# Nanobody design against an Aquificales polymerase beta nucleotidyltransferase domain-containing protein

The surface this nanobody covers spans helices, strands and loops, and mixes hydrophobic side chains with polar and charged ones. It belongs to a polymerase beta nucleotidyltransferase domain-containing protein from Aquificales, and the sequence shown may be a single domain.

Target: MRLYDFEKKALKRIFEDFDGEIYIFGSRLKNDKKGGDIDIILKPKKKLFLKDILKIQAKYFLLTDTNIDIIQYDENNPFIKEVMKNAKKLDLSSL

Starting nanobody: QVQLVESGGGLVQAGGSLRLSCAASGRTYRIYAMGWFRQAQGKEREFVATIRWRSGNTYYTNSVKGRFTISRDDATNTVYLQMNSLKPEDTAIYYCAASVYGSDDASGIYRGLLYWGQGTQVTVSS

The two are predicted to dock like this:
């Protein structure tokens, strides 16, 4: 998993009050890829509203000048189910 | 609401190529993923490929890796599937799908809304 220190700090800050599981997927899991947006799947204890997702994405942009791509887990969405097969759980305490 | 229109299916010999396209129209500003699924006669619909709209990240089922390439055109909200080295086992109806950012009705709970195209037949003869 490829994350720079400033990205790790930003992730800790934007998710500090988040209650649930956080998964990373996409290019940041590949050893031979460089850069690209961070792709996140959230499995919250309480379902999030669209405004919550947009606020988190906006805060990340303010901290890093880069975008973060966030979706909420939905077991009925086949795109999300497929990408979860290779997603990795993110442990904020170890960043 | 999003409408999806597939095209590009047809009959091709094994080893040949086809290019599928799927254009999205309507309320497309919140698309976060588009992709392709297929259903062979007598089988369940299976995932083929998807592309995350903003990042451009692609994902493929194992049986098509190295042979199929998914791509997109942001200006036209169109996704493509370039299918090379086609095999008879690739014969199926190919469905375009799109997932958009949205909220449930009155609840406002954020989730991906899912839309399907009508499908296009791909037949690969031996």
């Amino acid at each position: 998993m490829r994350l720079y220190d400033f990205e790790k700090k930003a992730l800790k800050r934007i998710f500090e009050d988040f209650d649930g599981e956080i998964y990373i997927f996409g290019s940041r899991l590949k050893n031979d890829k460089k850069g690209g947006d961070i792709d996140i799947i959230l499995k919250p204890k309480k379902k999030l509203f669209l405004k919550d997702i947009l606020k988190i994405q906006a805060k990340y942009f303010l901290l890093t000048d880069t975008n973060i791509d966030i979706i909420q887990y939905d077991e009925n969405n086949p795109f999300i189910k497929e990408v979860m097969k290779n997603a990795k759980k993110l442990d904020l305490s170890s960043l | 609401q999003v409408q999806l229109v597939e095209s590009g299916g047809g009959l091709v010999q094994a080893g040949g190529s086809l290019r599928l396209s799927c254009a999205a129209s309507g309320r497309t500003y919140r698309i976060y993923a588009m992709g392709w699924f297929r259903q062979a006669q007598g089988k369940e619909r299976e995932f083929v490929a998807t592309i995350r709209w903003r990042s451009g990240n692609t994902y493929y089922t194992n049986s098509v890796k190295g042979r199929f390439t998914i791509s997109r055109d942001d200006a036209t909200n169109t996704v493509y599937l370039q299918m090379n080295s086609l095999k008879p086992e690739d014969t199926a109806i190919y469905y375009c799908a799109a997932s958009v950012y949205g909220s449930d009705d009155a609840s406002g709970i954020y989730r991906g809304l899912l839309y399907w195209g009508q499908g296009t037949q791909v037949t690969v003869s031996s």

Residues are numbered sequentially along each chain, not by an antibody scheme. All structures and outcomes here are computed, with no laboratory measurement behind them. Each variant is compared with the parent, meaning the best design so far.

## Arg54Val

Predicted affinity falls when this CDR2 arginine becomes valine. The mutation removes charge and reach, but neither the starting design nor the variant is placed reliably on the target, so no specific contact explains the loss. Arg54 stays.

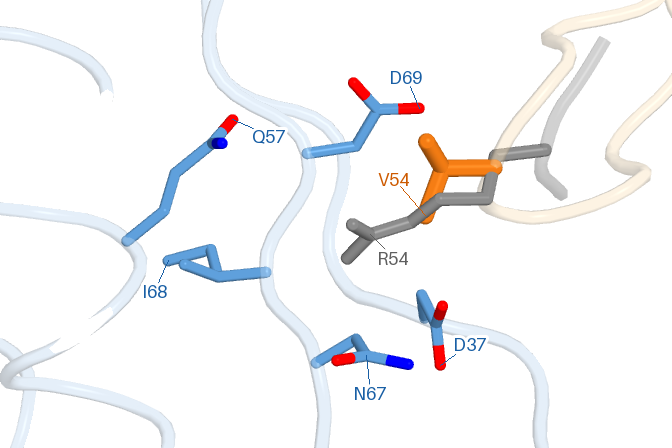
Arg54Val, with the old side chain in gray, the new one in orange, and target residues including Asp37, Asn67 and Asp69 in blue. Each close-up shows one of several predicted models, with close polar atoms joined by dashes; only those that persist from model to model count as bonds in the text.

## Arg52Ser

Serine at position 52, also in CDR2, is expected to reduce affinity. A short, neutral side chain cannot form arginine's salt bridges, though with both binding modes uncertain this is only a possible cause. The parent keeps Arg52.

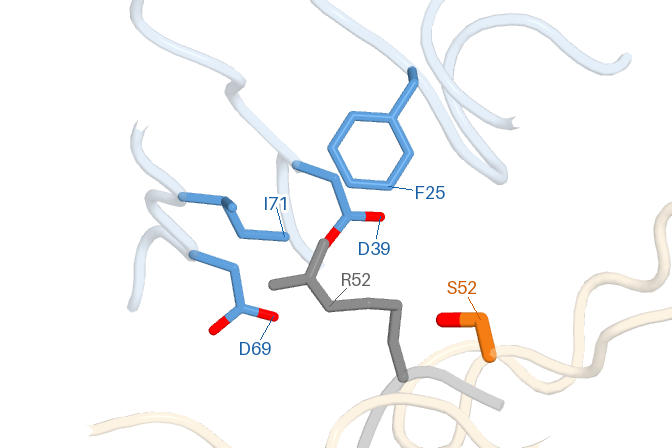
Arg52Ser beside target Phe25, Asp39, Asp69 and Ile71.

## Tyr59Phe

Removing the hydroxyl from this CDR2 tyrosine lowers predicted affinity. Neither complex is modelled well enough to show what the hydroxyl contributes. Tyr59 is retained.

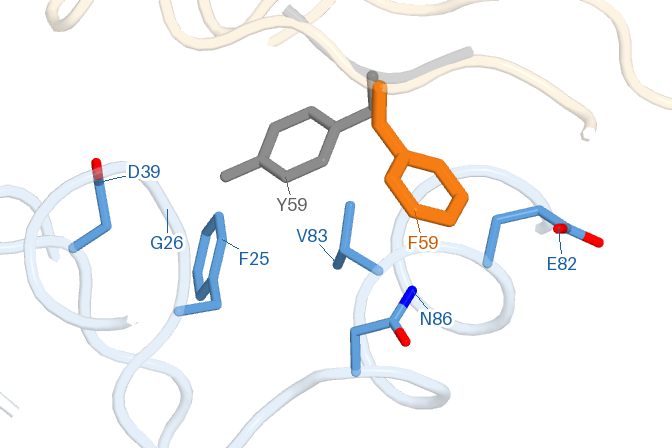
Tyr59Phe with target residues including Phe25, Glu82 and Val83.

## Tyr101Phe

The same substitution in CDR3 leaves predicted affinity about level. The hydroxyl seems dispensable in this background, although there is no dependable pose to interpret. The mutation is not carried forward.

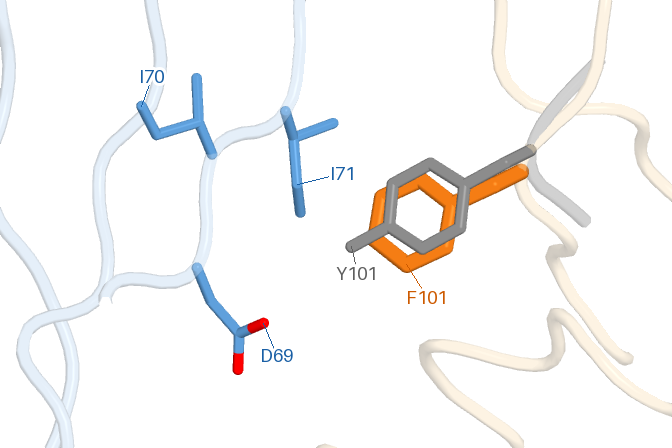
Tyr101Phe next to target Asp69, Ile70 and Ile71.

## Tyr32Thr

With threonine at CDR1 position 32, predicted affinity drops. A broad aromatic ring gives way to a small polar group, but the uncertain placement of both designs hides any effect on contacts. The starting design remains the parent.

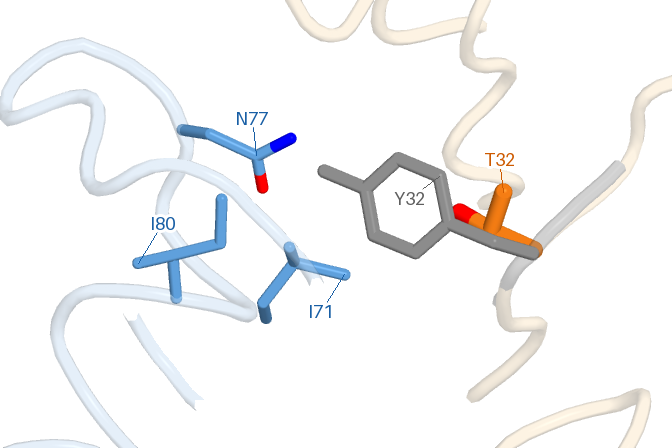
Tyr32Thr near target Ile71, Asn77 and Ile80.

## Gly112Pro

Proline in place of this CDR3 glycine is expected to enhance affinity. The nanobody now adopts a well-defined pose, with Pro112 resting against target Ile80. Proline restricts the backbone and adds a nonpolar ring, so loop stiffening, direct packing or both may account for the gain. This variant becomes the parent.

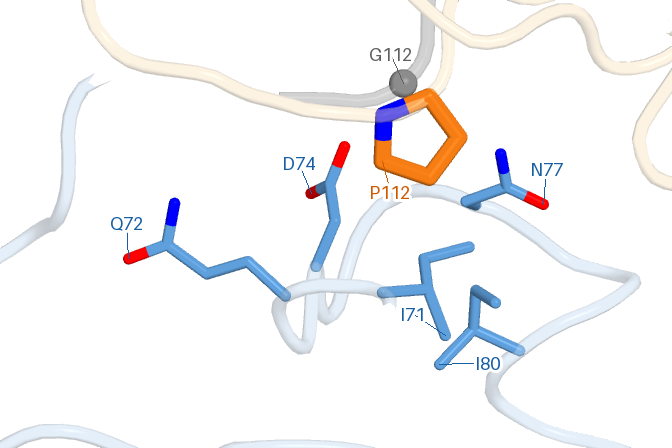
Gly112Pro with target residues including Ile71, Asn77 and Ile80.

## Arg111Asp

Reversing the charge at CDR3 position 111 reduces predicted affinity. The parent's arginine forms a salt bridge with target Asp74, whereas the variant has no reliable pose. An aspartate facing another aspartate would plausibly turn attraction into repulsion. Arg111 stays.

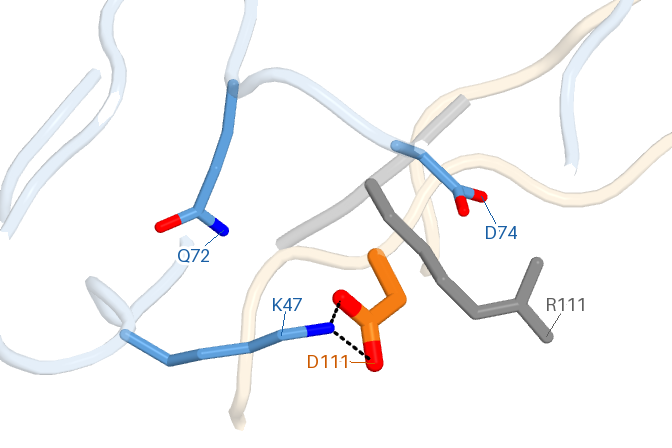
Arg111Asp beside target Lys47, Gln72 and Asp74.

## Tyr110Val

Predicted affinity falls sharply when valine replaces this CDR3 tyrosine. In the parent, Tyr110 nestles against target Phe49, Leu50 and Ile53, hydrogen-bonds main chain to main chain with Leu48, and makes a backbone hydrogen bond to Gln72. The variant cannot be placed with confidence, perhaps because valine is too small to cover that hydrophobic patch. Tyr110 is kept.

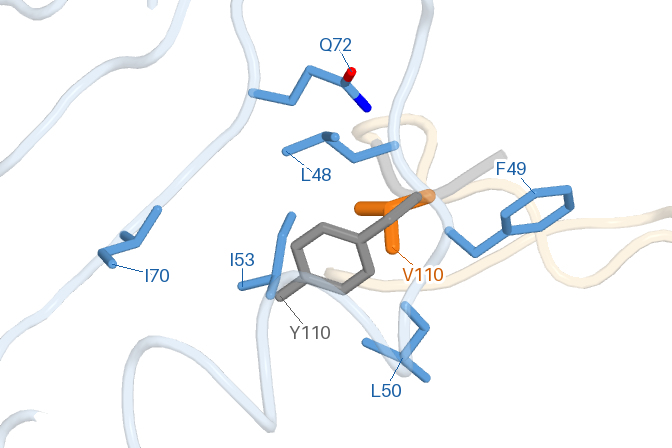
Tyr110Val among target residues including Leu48, Phe49, Leu50 and Ile53.

## Tyr32Val

Valine at CDR1 position 32 is expected to reduce affinity. The parent's tyrosine lies against target Phe25, Ile71 and Ile80, and without it the pose becomes uncertain. Together with the threonine result, this suggests that a small branched side chain is insufficient here, whether polar or hydrophobic. The parent is unchanged.

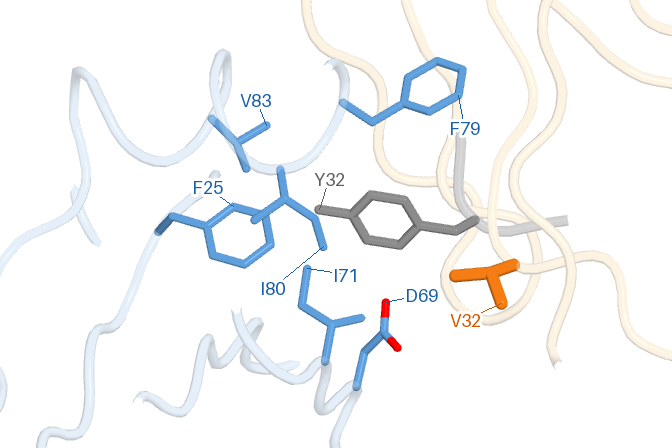
Tyr32Val with target residues including Phe25, Ile71 and Ile80.

## Ala98Glu

Predicted affinity rises with glutamate at position 98, near the start of CDR3. Both alanine and glutamate only graze target Phe79, so the contacts do not explain the improvement. Ala98Glu joins Gly112Pro in the parent.

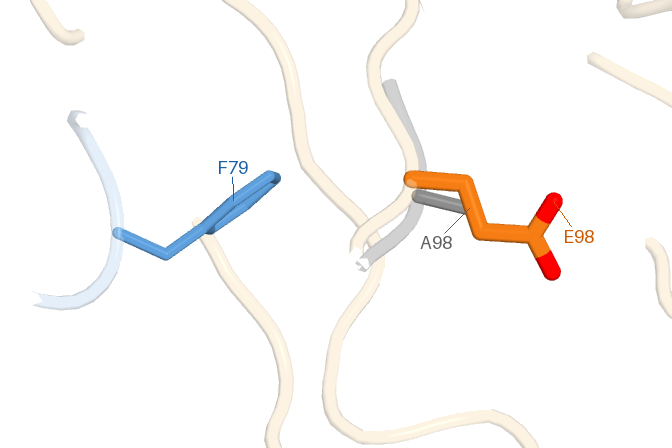
Ala98Glu near target Phe79.

## Tyr110Leu

Leucine at CDR3 position 110 brings a large drop in predicted affinity. The parent's tyrosine contacts target Phe49, Leu50, Ile53, Ile71 and Gln72 and retains its backbone hydrogen bonds to Leu48 and Gln72, while the variant loses a defined pose. Since leucine and valine both fare poorly, the site probably needs tyrosine's length or flat ring as well as hydrophobicity. Tyr110 remains.

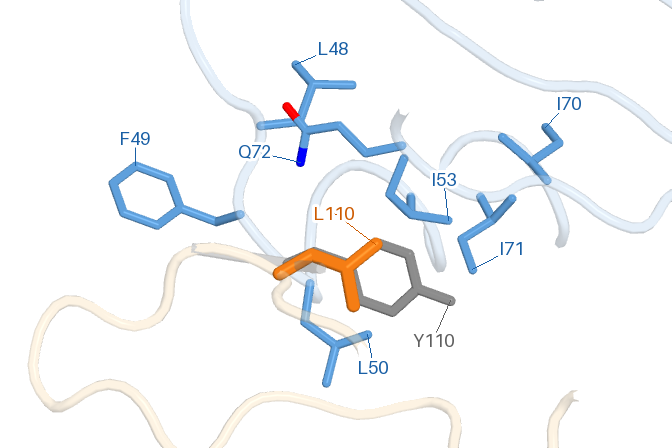
Tyr110Leu with target residues including Phe49, Leu50, Ile53 and Gln72.

## Arg52Lys

Exchanging arginine for lysine at CDR2 position 52 leaves predicted affinity essentially unchanged. Lysine preserves the salt bridges to target Asp39 and Asp69 and adds contact with Phe25, while binder Tyr59 reaches target Val83. Set beside the serine result from an earlier parent, this suggests that a long, positive side chain is what matters. The added packing brings no clear benefit, and Arg52 stays.

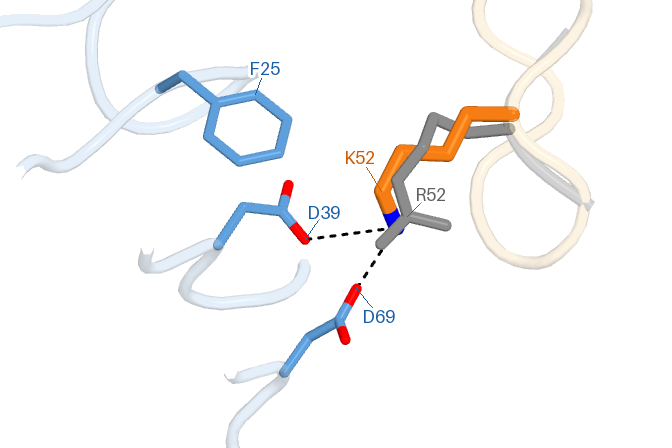
Arg52Lys beside target Phe25, Asp39 and Asp69.

## Tyr32Trp

Tryptophan at CDR1 position 32 is expected to enhance affinity greatly. In this parent, tyrosine touches target Ile71 and Ile80; tryptophan keeps both and extends to Phe25 and Phe79. Elsewhere, binder Tyr59 gains contact with target Val83, and binder Tyr101 loses contact with target Ile71.

The larger ring system probably fills the hydrophobic space between the target's strand and helix more completely, which also fits the losses with threonine and valine. Tyr32Trp is carried forward.

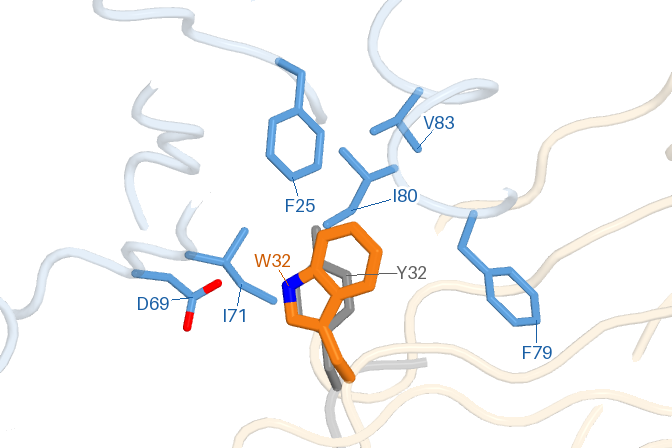
Tyr32Trp among target residues including Phe25, Ile71, Phe79 and Ile80.

## Ser99Asn

Predicted affinity declines when this CDR3 serine becomes asparagine. Either residue hydrogen-bonds to target Asn77 and sits against Phe79. The differences lie elsewhere: binder Arg54 loses a salt bridge to target Asp69, and binder Ile109 loses contact with target Phe49. Accommodating the larger amide may shift the nanobody enough to disturb other parts of the interface. Ser99 is retained.

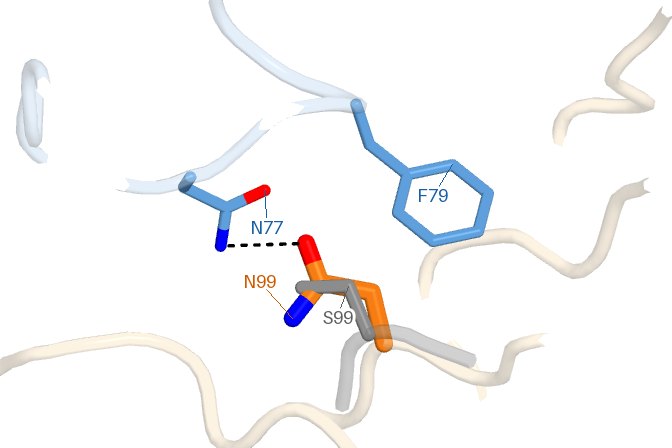
Ser99Asn next to target Asn77 and Phe79.

## Thr50Met

Methionine at CDR2 position 50 raises predicted affinity. Threonine meets only target Phe79, whereas methionine also reaches Glu82 and Val83. Its long, flexible side chain appears well suited to lying along this helix. Binder Ile109 again loses contact with target Phe49, so that loss alone is unlikely to explain the Ser99Asn result. Thr50Met enters the parent.

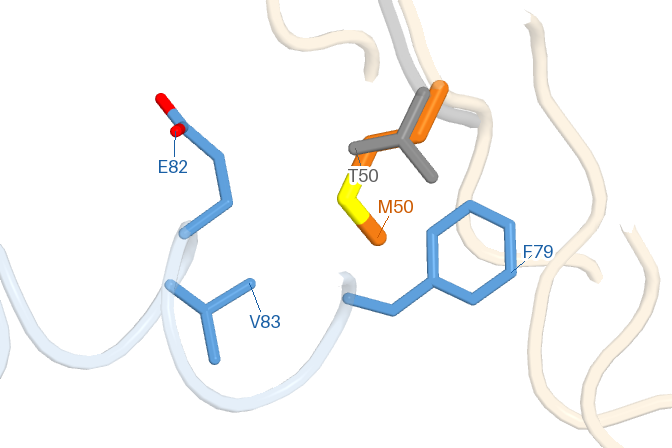
Thr50Met alongside target Phe79, Glu82 and Val83.

## Leu114Phe

With phenylalanine at CDR3 position 114, predicted affinity holds about steady. The ring keeps leucine's contacts with target Pro78 and Phe79 and adds Asn77. Binder Arg111 regains its salt bridge to target Asp74, while binder Met50 loses contact with target Glu82. These changes may offset one another, and Leu114 stays.

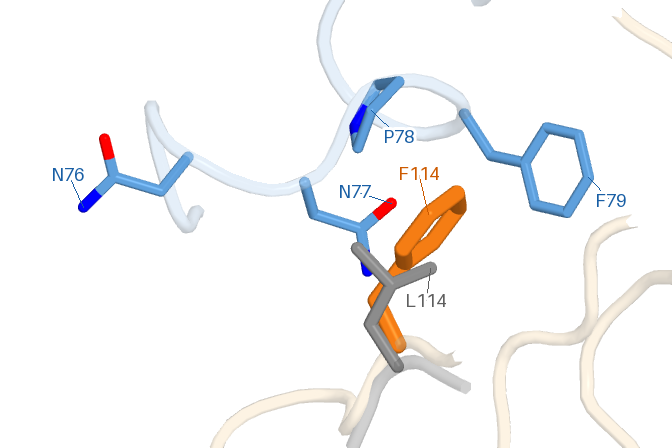
Leu114Phe beside target Asn76, Asn77, Pro78 and Phe79.

## Tyr32Trp/Thr50Met/Ala98Glu/Gly112Pro

The best design combines these four mutations. Its predicted affinity is far above that of the starting nanobody, and its interface is modelled with confidence.

Final nanobody: QVQLVESGGGLVQAGGSLRLSCAASGRTYRIWAMGWFRQAQGKEREFVAMIRWRSGNTYYTNSVKGRFTISRDDATNTVYLQMNSLKPEDTAIYYCAESVYGSDDASGIYRPLLYWGQGTQVTVSS

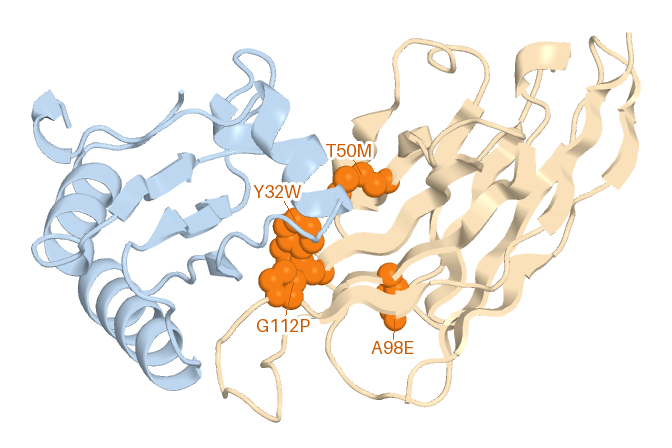
The whole final complex, with the target in pale blue, the binder in pale orange, and the Tyr32Trp/Thr50Met/Ala98Glu/Gly112Pro side chains as orange spheres.

## What this target wants from a binder

The predictions favor broad hydrophobic coverage of the target helix from Pro78 to Val83, together with nearby Phe25 and Ile71. On the binder, that means a large aromatic at 32, a long nonpolar side chain at 50 and proline at 112. Binder Tyr59, Leu114 and framework residues Phe37, Phe47 and Trp116 also meet this helix, although the framework positions are untested.

Binder Tyr110 appears to be a second anchor, combining backbone hydrogen bonds with packing against target Phe49, Leu50 and Ile53.

The target's acidic residues favor long, positive partners in CDR2. Arginine or lysine at binder position 52 pairs with target Asp39 and Asp69, and binder Arg54 pairs with target Asp37 in the final model. Serine is preferred to asparagine at binder position 99, and glutamate to alanine at 98, the latter for reasons the contacts do not reveal.

The predictions argue most strongly against replacing binder Tyr110 with an aliphatic residue. They also disfavor small side chains at 32, short neutral ones at 52 or 54, aspartate at 111 and, in the starting background, loss of the Tyr59 hydroxyl. Extra contacts alone need not raise predicted affinity, as Arg52Lys and Leu114Phe show.